Scientist: How does a nanobody grip a site where greasy helix surfaces and loop leucines lie among charged and polar side chains? The target is a DUF1844 domain-containing protein from a Planctomycetota bacterium.

Target: MTDEEKTAADAPLPGGNFRLFVQKLGYQALISMGLLDNPITNERSSNLSHAESIIDDLRMLRDKTAGNLEKDEKEHIEKVVSDLQHHFVTLQQKAGSES

Starting nanobody: QVQLVESGGGLVQAGGSLRLSCAASGSISSIGIYGWYRQAPGKQRDFLAVITSGGLTFYADSVKGRFTISRDNAKNTAYLQMNSLKVEDTAVYYCAAVDIKDIAASYWGQGTQVTVSS

The two are predicted to dock like this:
């Protein structure tokens, strides 16, 4: 790389479009878990099957990109997957315990 | 019950900054997510930012890079740092909190007015 001219000012923000895409999916998973209002309807509803599908997509994305991510990108998707999975399990346990 | 009290709103010139606070009290043990929303007169309530119990943040595109959500778990308080404010940021700002074990039990503050003058 042209070392001095490839500073942070010349590069995209850490994570670039990959980080933004991961954030978008994470946001949609939170909406699907009922943890955020739908931004179009301003209503809150949950679909745990849909949330699970989004989390599965994020895990697939993490696995398929392993070894090909910048450090910040890797750390970000790993944290997104971990945090969403934790919330999903908590909500799933509540849903499973209700009669 | 959970009570949320927003503070830090006010009048600010365009380009300025404000920091909003949302103090939670009551039965707060399973609140896992704080969020910030706003509503301008005659508009729908807009999502701005959320912070999860693990500290992960998500932002609306309209405020990304300008607003930062954070939380202080010792104080049971969420914050919204708002920089580079624009006239279109004028709204009532609401804090929300979500009980992670009962998503029907979400809580809202009464709101704090933010007015950005040109």
């Amino acid at each position: 790389m042209t070392d001095e001219e490839k500073t942070a000012a010349d590069a995209p923000l850490p994570g670039g479009n990959f980080r933004l895409f991961v954030q978008k999916l994470g946001y949609q998973a939170l909406i699907s878990m009922g943890l955020l209002d739908n931004p179009i309807t301003n209503e809150r509803s949950s679909n745990l099957s849909h949330a699970e599908s989004i989390i599965d997509d994020l895990r697939m994305l993490r696995d398929k990109t392993a070894g090909n991510l910048e450090k910040d990108e890797k750390e970000h998707i790993e944290k997104v997957v971990s945090d969403l999975q934790h919330h999903f399990v908590t909500l799933q346990q509540k849903a499973g315990s209700e009669s | 019950q959970v009570q949320l009290v927003e503070s830090g709103g006010g009048l600010v010139q365009a380009g300025g900054s404000l920091r909003l606070s949302c103090a939670a009290s009551g039965s707060i043990s399973s609140i896992g997510i704080y969020g910030w929303y706003r509503q301008a007169p005659g508009k729908q309530r807009d999502f701005l930012a959320v912070i999860t119990s693990g500290g992960l943040t998500f932002y609306a595109d309209s405020v990304k890079g300008r607003f930062t959500i954070s939380r202080d778990n010792a104080k049971n308080t969420a914050y919204l740092q708002m920089n580079s404010l624009k006239v279109e940021d004028t709204a009532v700002y609401y804090c929300a909190a979500v009980d992670i074990k009962d998503i029907a039990a979400s809580y809202w503050g009464q709101g704090t007015q933010v007015t950005v003058s040109s």

Colleague: It has to cover the hydrophobic parts without stranding the polar ones. All structures and binding effects here are computed predictions, with no experimental measurements behind them. Numbering runs sequentially along each chain, not by an antibody scheme. We compare each variant with the template, the best design so far.

Scientist: True or false: G54→R + I100→L boosts the binder's affinity.

Colleague: False; predicted affinity goes down. In the template, G54 in CDR2 hydrogen-bonds through its backbone to target K79, and I100 in CDR3 rests on target L35, H87 and T90. The variant has no reliable pose, so neither replacement can be singled out.

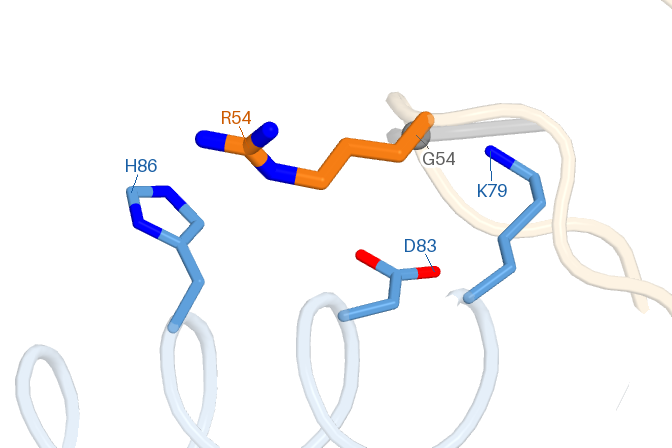
G54→R overlaid on the earlier pose near target K79, D83 and H86, with the old side chain gray, the new one orange and target residues blue. Each close-up shows one of several predicted models, with close polar atoms joined by dashes; a bond that most other predictions lack is treated as absent in the text.

Scientist: Does L56→T + Y59→Q push affinity up or down?

Colleague: Down, in the prediction. In CDR2, L56 lies against target K79 and V80, while Y59 only grazes target Q23. Threonine may offer too little hydrophobic cover, but the variant's placement is too uncertain to tell.

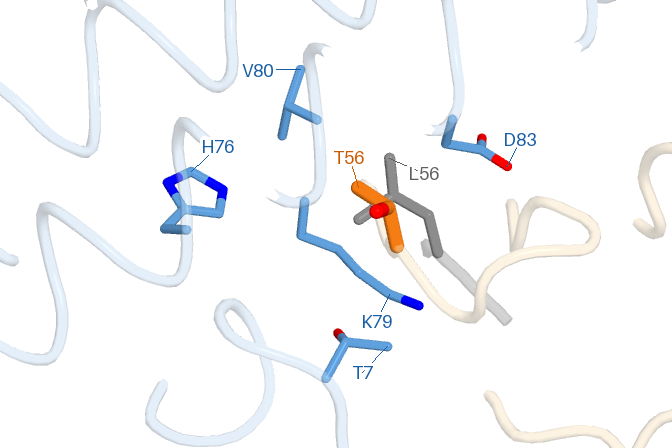
L56→T near target K79, V80 and D83.

Scientist: Would S53→M + S106→G outcompete the template?

Colleague: No, it is expected to lose. S53 in CDR2 brushes target D83 and H87, and S106 in CDR3 hydrogen-bonds to target R44. Both hydroxyls disappear, which could matter beside such polar partners, though no dependable pose emerges.

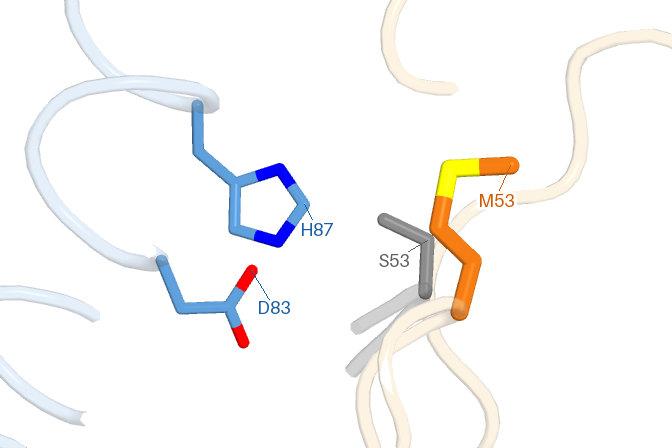
S53→M overlaid on the earlier pose near target D83 and H87.

Scientist: Is the G54→L + L56→P version a better binder?

Colleague: No, it is predicted to be poorer. Both positions meet target K79 in the template. Proline restricts the backbone and lacks an amide hydrogen, so it might distort CDR2, but the binding geometry is unresolved.

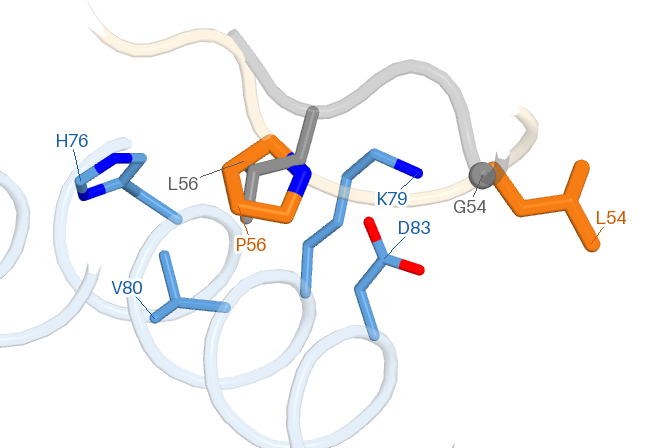
G54→L + L56→P overlaid on the earlier pose near target K79, V80 and D83.

Scientist: True or false: G55→Y + F58→W raises affinity.

Colleague: False; computed affinity falls. In CDR2, G55 hardly meets the target, whereas F58 nestles against target Q23, G26, Y27 and L30. Tryptophan may be too bulky there, though the variant cannot be placed with confidence.

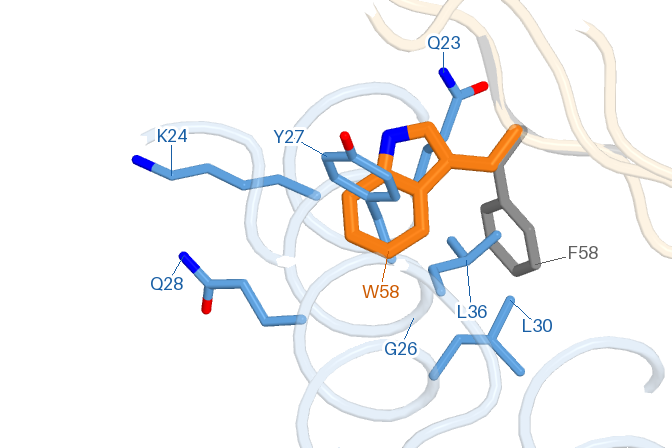
F58→W overlaid on the earlier pose near target Q23, G26, Y27 and L30.

Scientist: Which way does F58→W + I103→L move affinity?

Colleague: Down, as modelled, again without a trustworthy pose. I103 in CDR3 normally touches target G34 and L91. Tryptophan at 58 now features in two losses, which casts suspicion on it without isolating it.

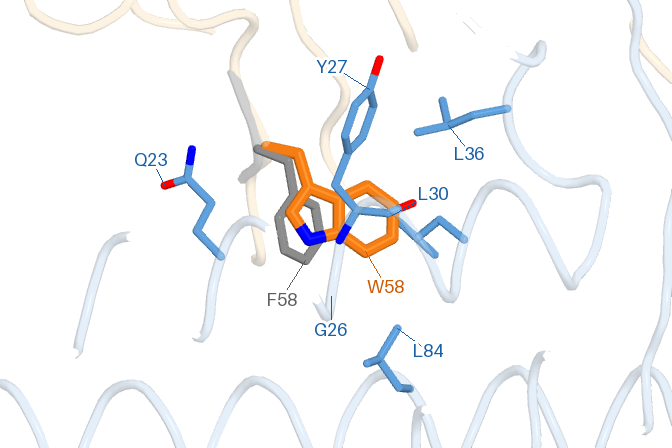
F58→W overlaid on the earlier pose near target Y27, L30 and L36.

Scientist: Would G32→L + G54→R beat the template for the target?

Colleague: Yes, by a large predicted margin, and it becomes the template. G32 in CDR1 has no stable contact, but leucine reaches target H87. R54 keeps the backbone bond to target K79, hydrogen-bonds to S82 and lies across D83, H86 and H87. Binder S53 gains a hydrogen bond to target H87, and the backbones of binder L56 and I100 bond to target D83 and K94 respectively, although I100 leaves L35 and H87.

The longer side chains seem to cover helix surface that glycines leave bare. Since R54 also appears in a losing pair, its companion replacement evidently matters.

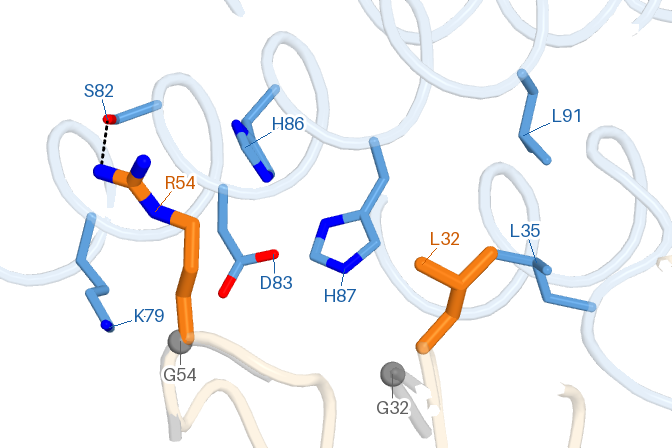
G32→L + G54→R near target L35, K79, S82, D83, H86 and H87.

Scientist: Does K101→D + I103→T make a better binder?

Colleague: Yes, it is predicted to be better, and both replacements carry forward. In CDR3, K101 has a backbone bond to target K94, while D101 forms a salt bridge with it. Trading like charges for opposite ones plausibly helps, though the pair shares the credit. T103 keeps isoleucine's contact with target L91 and backbone bond to R44. Binder R45, in the framework, gains a salt bridge to target D37, and binder S106 loses its bond to R44.

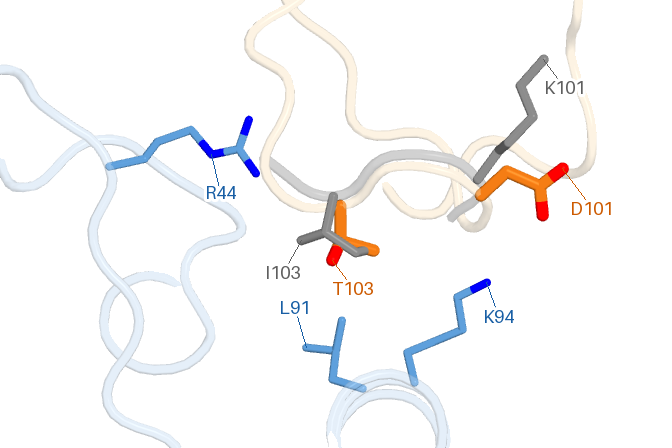
K101→D + I103→T near target R44, L91 and K94.

Scientist: True or false: I100→Q strengthens binding.

Colleague: False; expected affinity drops. Glutamine still touches target T90 but loses isoleucine's backbone bond to K94. Binder D101 trades its salt bridge with K94 for a backbone bond. Isoleucine may help hold the loop where that charge pair can form.

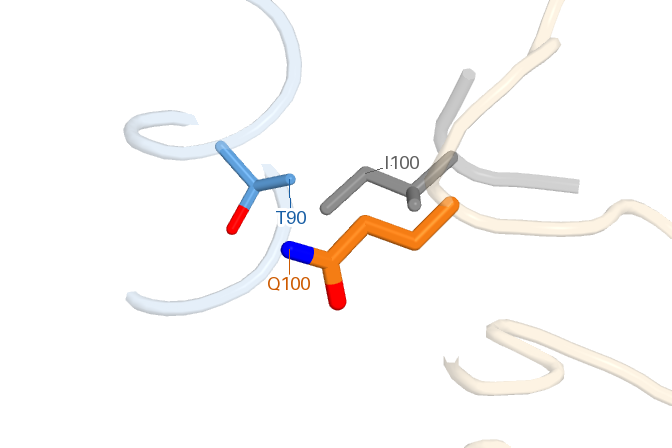
I100→Q beside target T90.

Scientist: Does R54→A send affinity up or down?

Colleague: Far down, the prediction says. Alanine retains the backbone bond to target K79 and contact with D83, but cannot reach H86 or H87. The binder also loses R45's salt bridge to target D37 and L56's backbone bond to D83. This single replacement shows that the arginine side chain matters, probably through its reach.

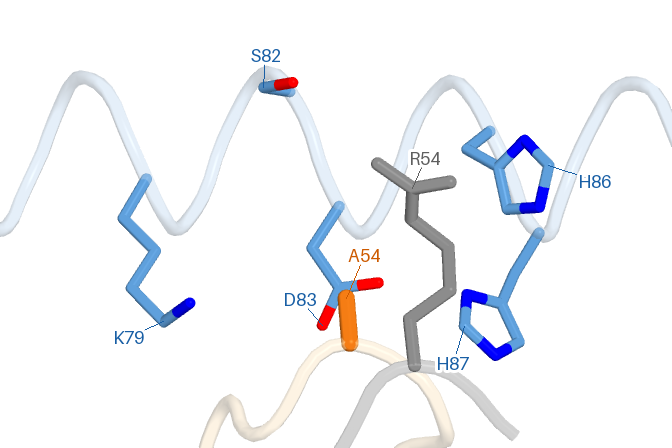
R54→A near target K79, D83, H86 and H87.

Scientist: Would V98→I + A104→G outcompete the template?

Colleague: No, it is expected to lose badly. In CDR3, I98 meets target L35 just as valine does, and G104 makes a backbone bond to target R44, which alanine only skims. Yet binder D101 loses its salt bridge to K94. Extra bulk or extra flexibility might shift the loop; the pair does not tell us which.

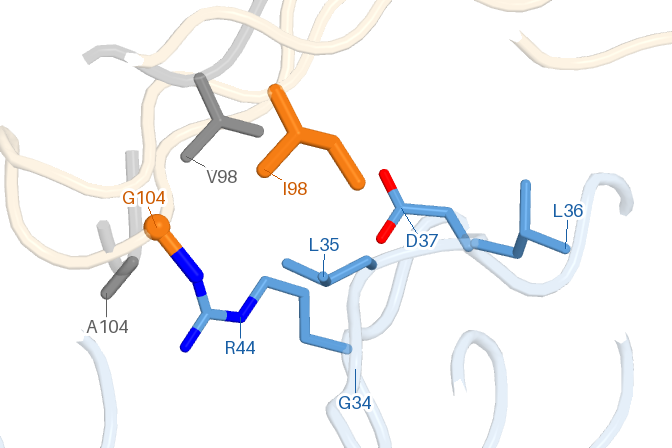
V98→I + A104→G near target L35, D37 and R44.

Scientist: Is the R54→S version better than the template?

Colleague: No, it is modelled as a poorer binder. Serine keeps the backbone bond to target K79 and hydrogen-bonds to D83, perhaps explaining a smaller loss than with alanine. But it too misses H86 and H87. Binder L56 loses its bond to D83, and binder F58 loses contact with target Y27.

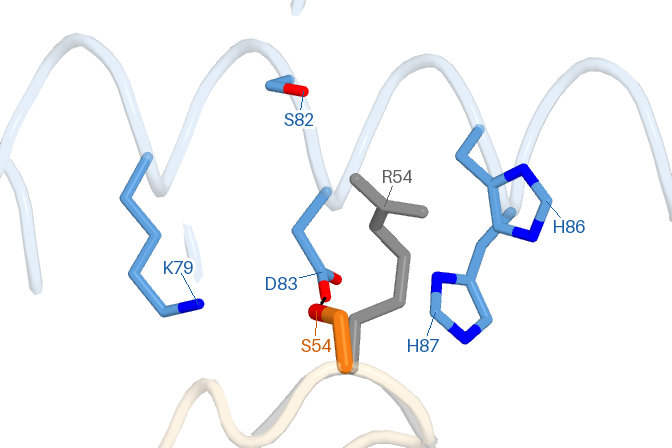
R54→S near target K79, D83, H86 and H87.

Scientist: True or false: I33→V boosts affinity.

Colleague: True; predicted affinity goes up, and this becomes the template. Valine in CDR1 preserves isoleucine's contact with target L35, and binder L32 now touches L35 too. Trimming one carbon may let the neighbors settle around that leucine together.

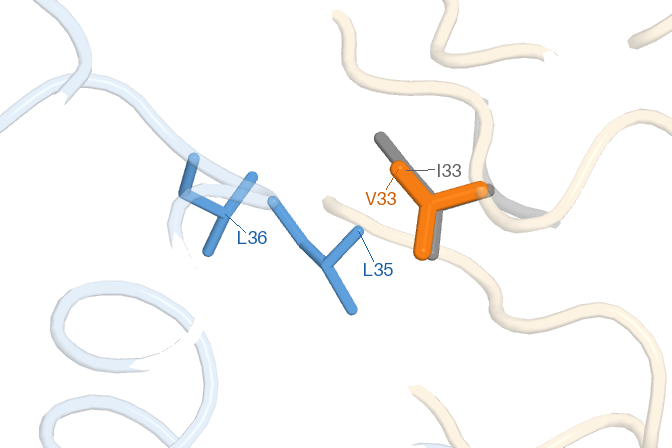
I33→V near target L35 and L36.

Scientist: Up or down for S53→G?

Colleague: Down, by the computation. Serine hydrogen-bonds to target H87, while glycine scarcely reaches it. The missing hydroxyl is the likely cost, and a looser loop may add to it.

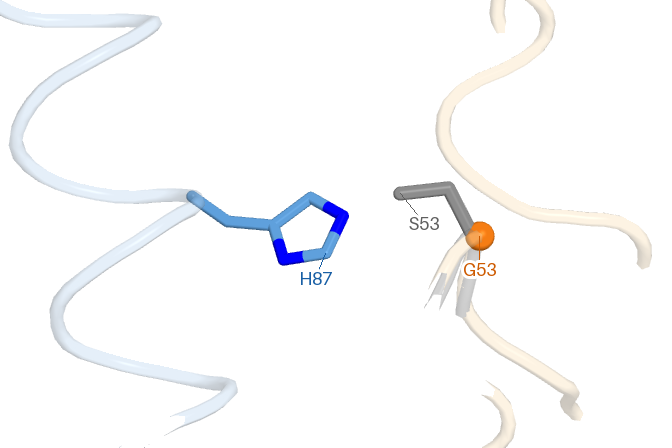
S53→G beside target H87.

Scientist: Would S30→R + Y34→M win against the template?

Colleague: No, a large loss is predicted. Neither original CDR1 residue contacts the target consistently. R30 just grazes target T90, and M34 makes no lasting contact. Elsewhere, binder V50, T103 and W108 lose their contacts with target L30, L91 and D37 respectively. The local contacts do not explain this; Y34 might support the binder's own shape.

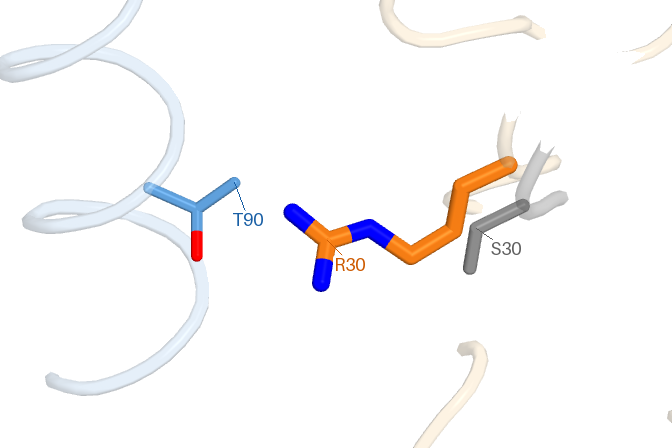
S30→R beside target T90.

Scientist: Is the G55→Y version a better binder?

Colleague: No, they are predicted to be on par, so the template stays. Like glycine, tyrosine only brushes target K79 and D83, so the ring seems to add no useful contact.

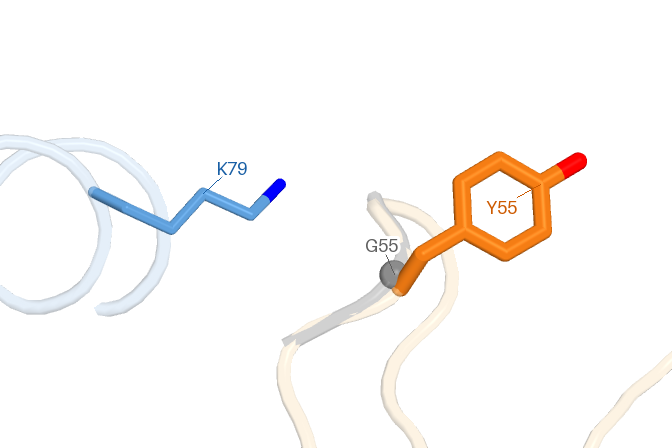
G55→Y beside target K79.

Scientist: Which design comes out best overall?

Colleague: The one carrying G32→L + I33→V + G54→R + K101→D + I103→T. It is predicted to bind far better than the start, with a confidently modelled interface.

Final nanobody: QVQLVESGGGLVQAGGSLRLSCAASGSISSILVYGWYRQAPGKQRDFLAVITSRGLTFYADSVKGRFTISRDNAKNTAYLQMNSLKVEDTAVYYCAAVDIDDTAASYWGQGTQVTVSS

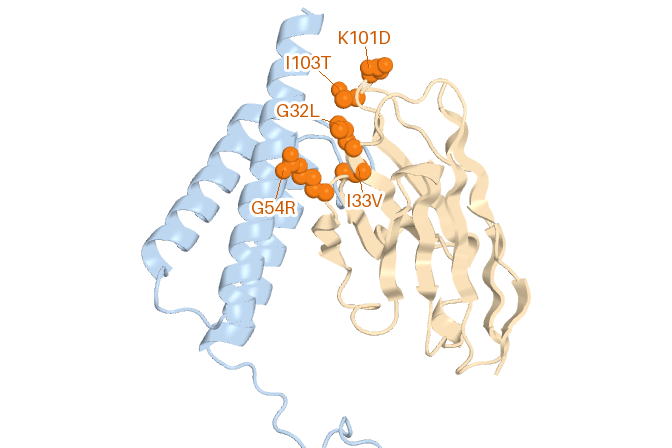
The final complex, with the target pale blue, the binder pale orange and side chains that differ from the start as orange spheres.

Scientist: What does this target want from a binder?

Colleague: The predictions favor compact hydrophobic side chains at binder positions 32, 33 and 98 around target L35. Binder F47, V50 and F58 cover the patch formed by target Y27, L30 and L36, and binder L56 covers V80.

Along the helix bearing target D83, H86 and H87, they favor small hydrogen-bonding residues at binder 52 and 53 and a long arginine at 54, with L32 alongside. At the edges, binder D101 and R45 supply opposite charges to target K94 and D37, with I100 against target T90 and the CDR3 backbone bonding to target R44.

They disfavor alanine or serine at binder 54, glycine at 53 and glutamine at 100, while tyrosine at 55 brings no gain. Tryptophan at 58, threonine or proline at 56, and the pairs V98→I + A104→G and S30→R + Y34→M also call for caution, though none of those replacements is assessed alone.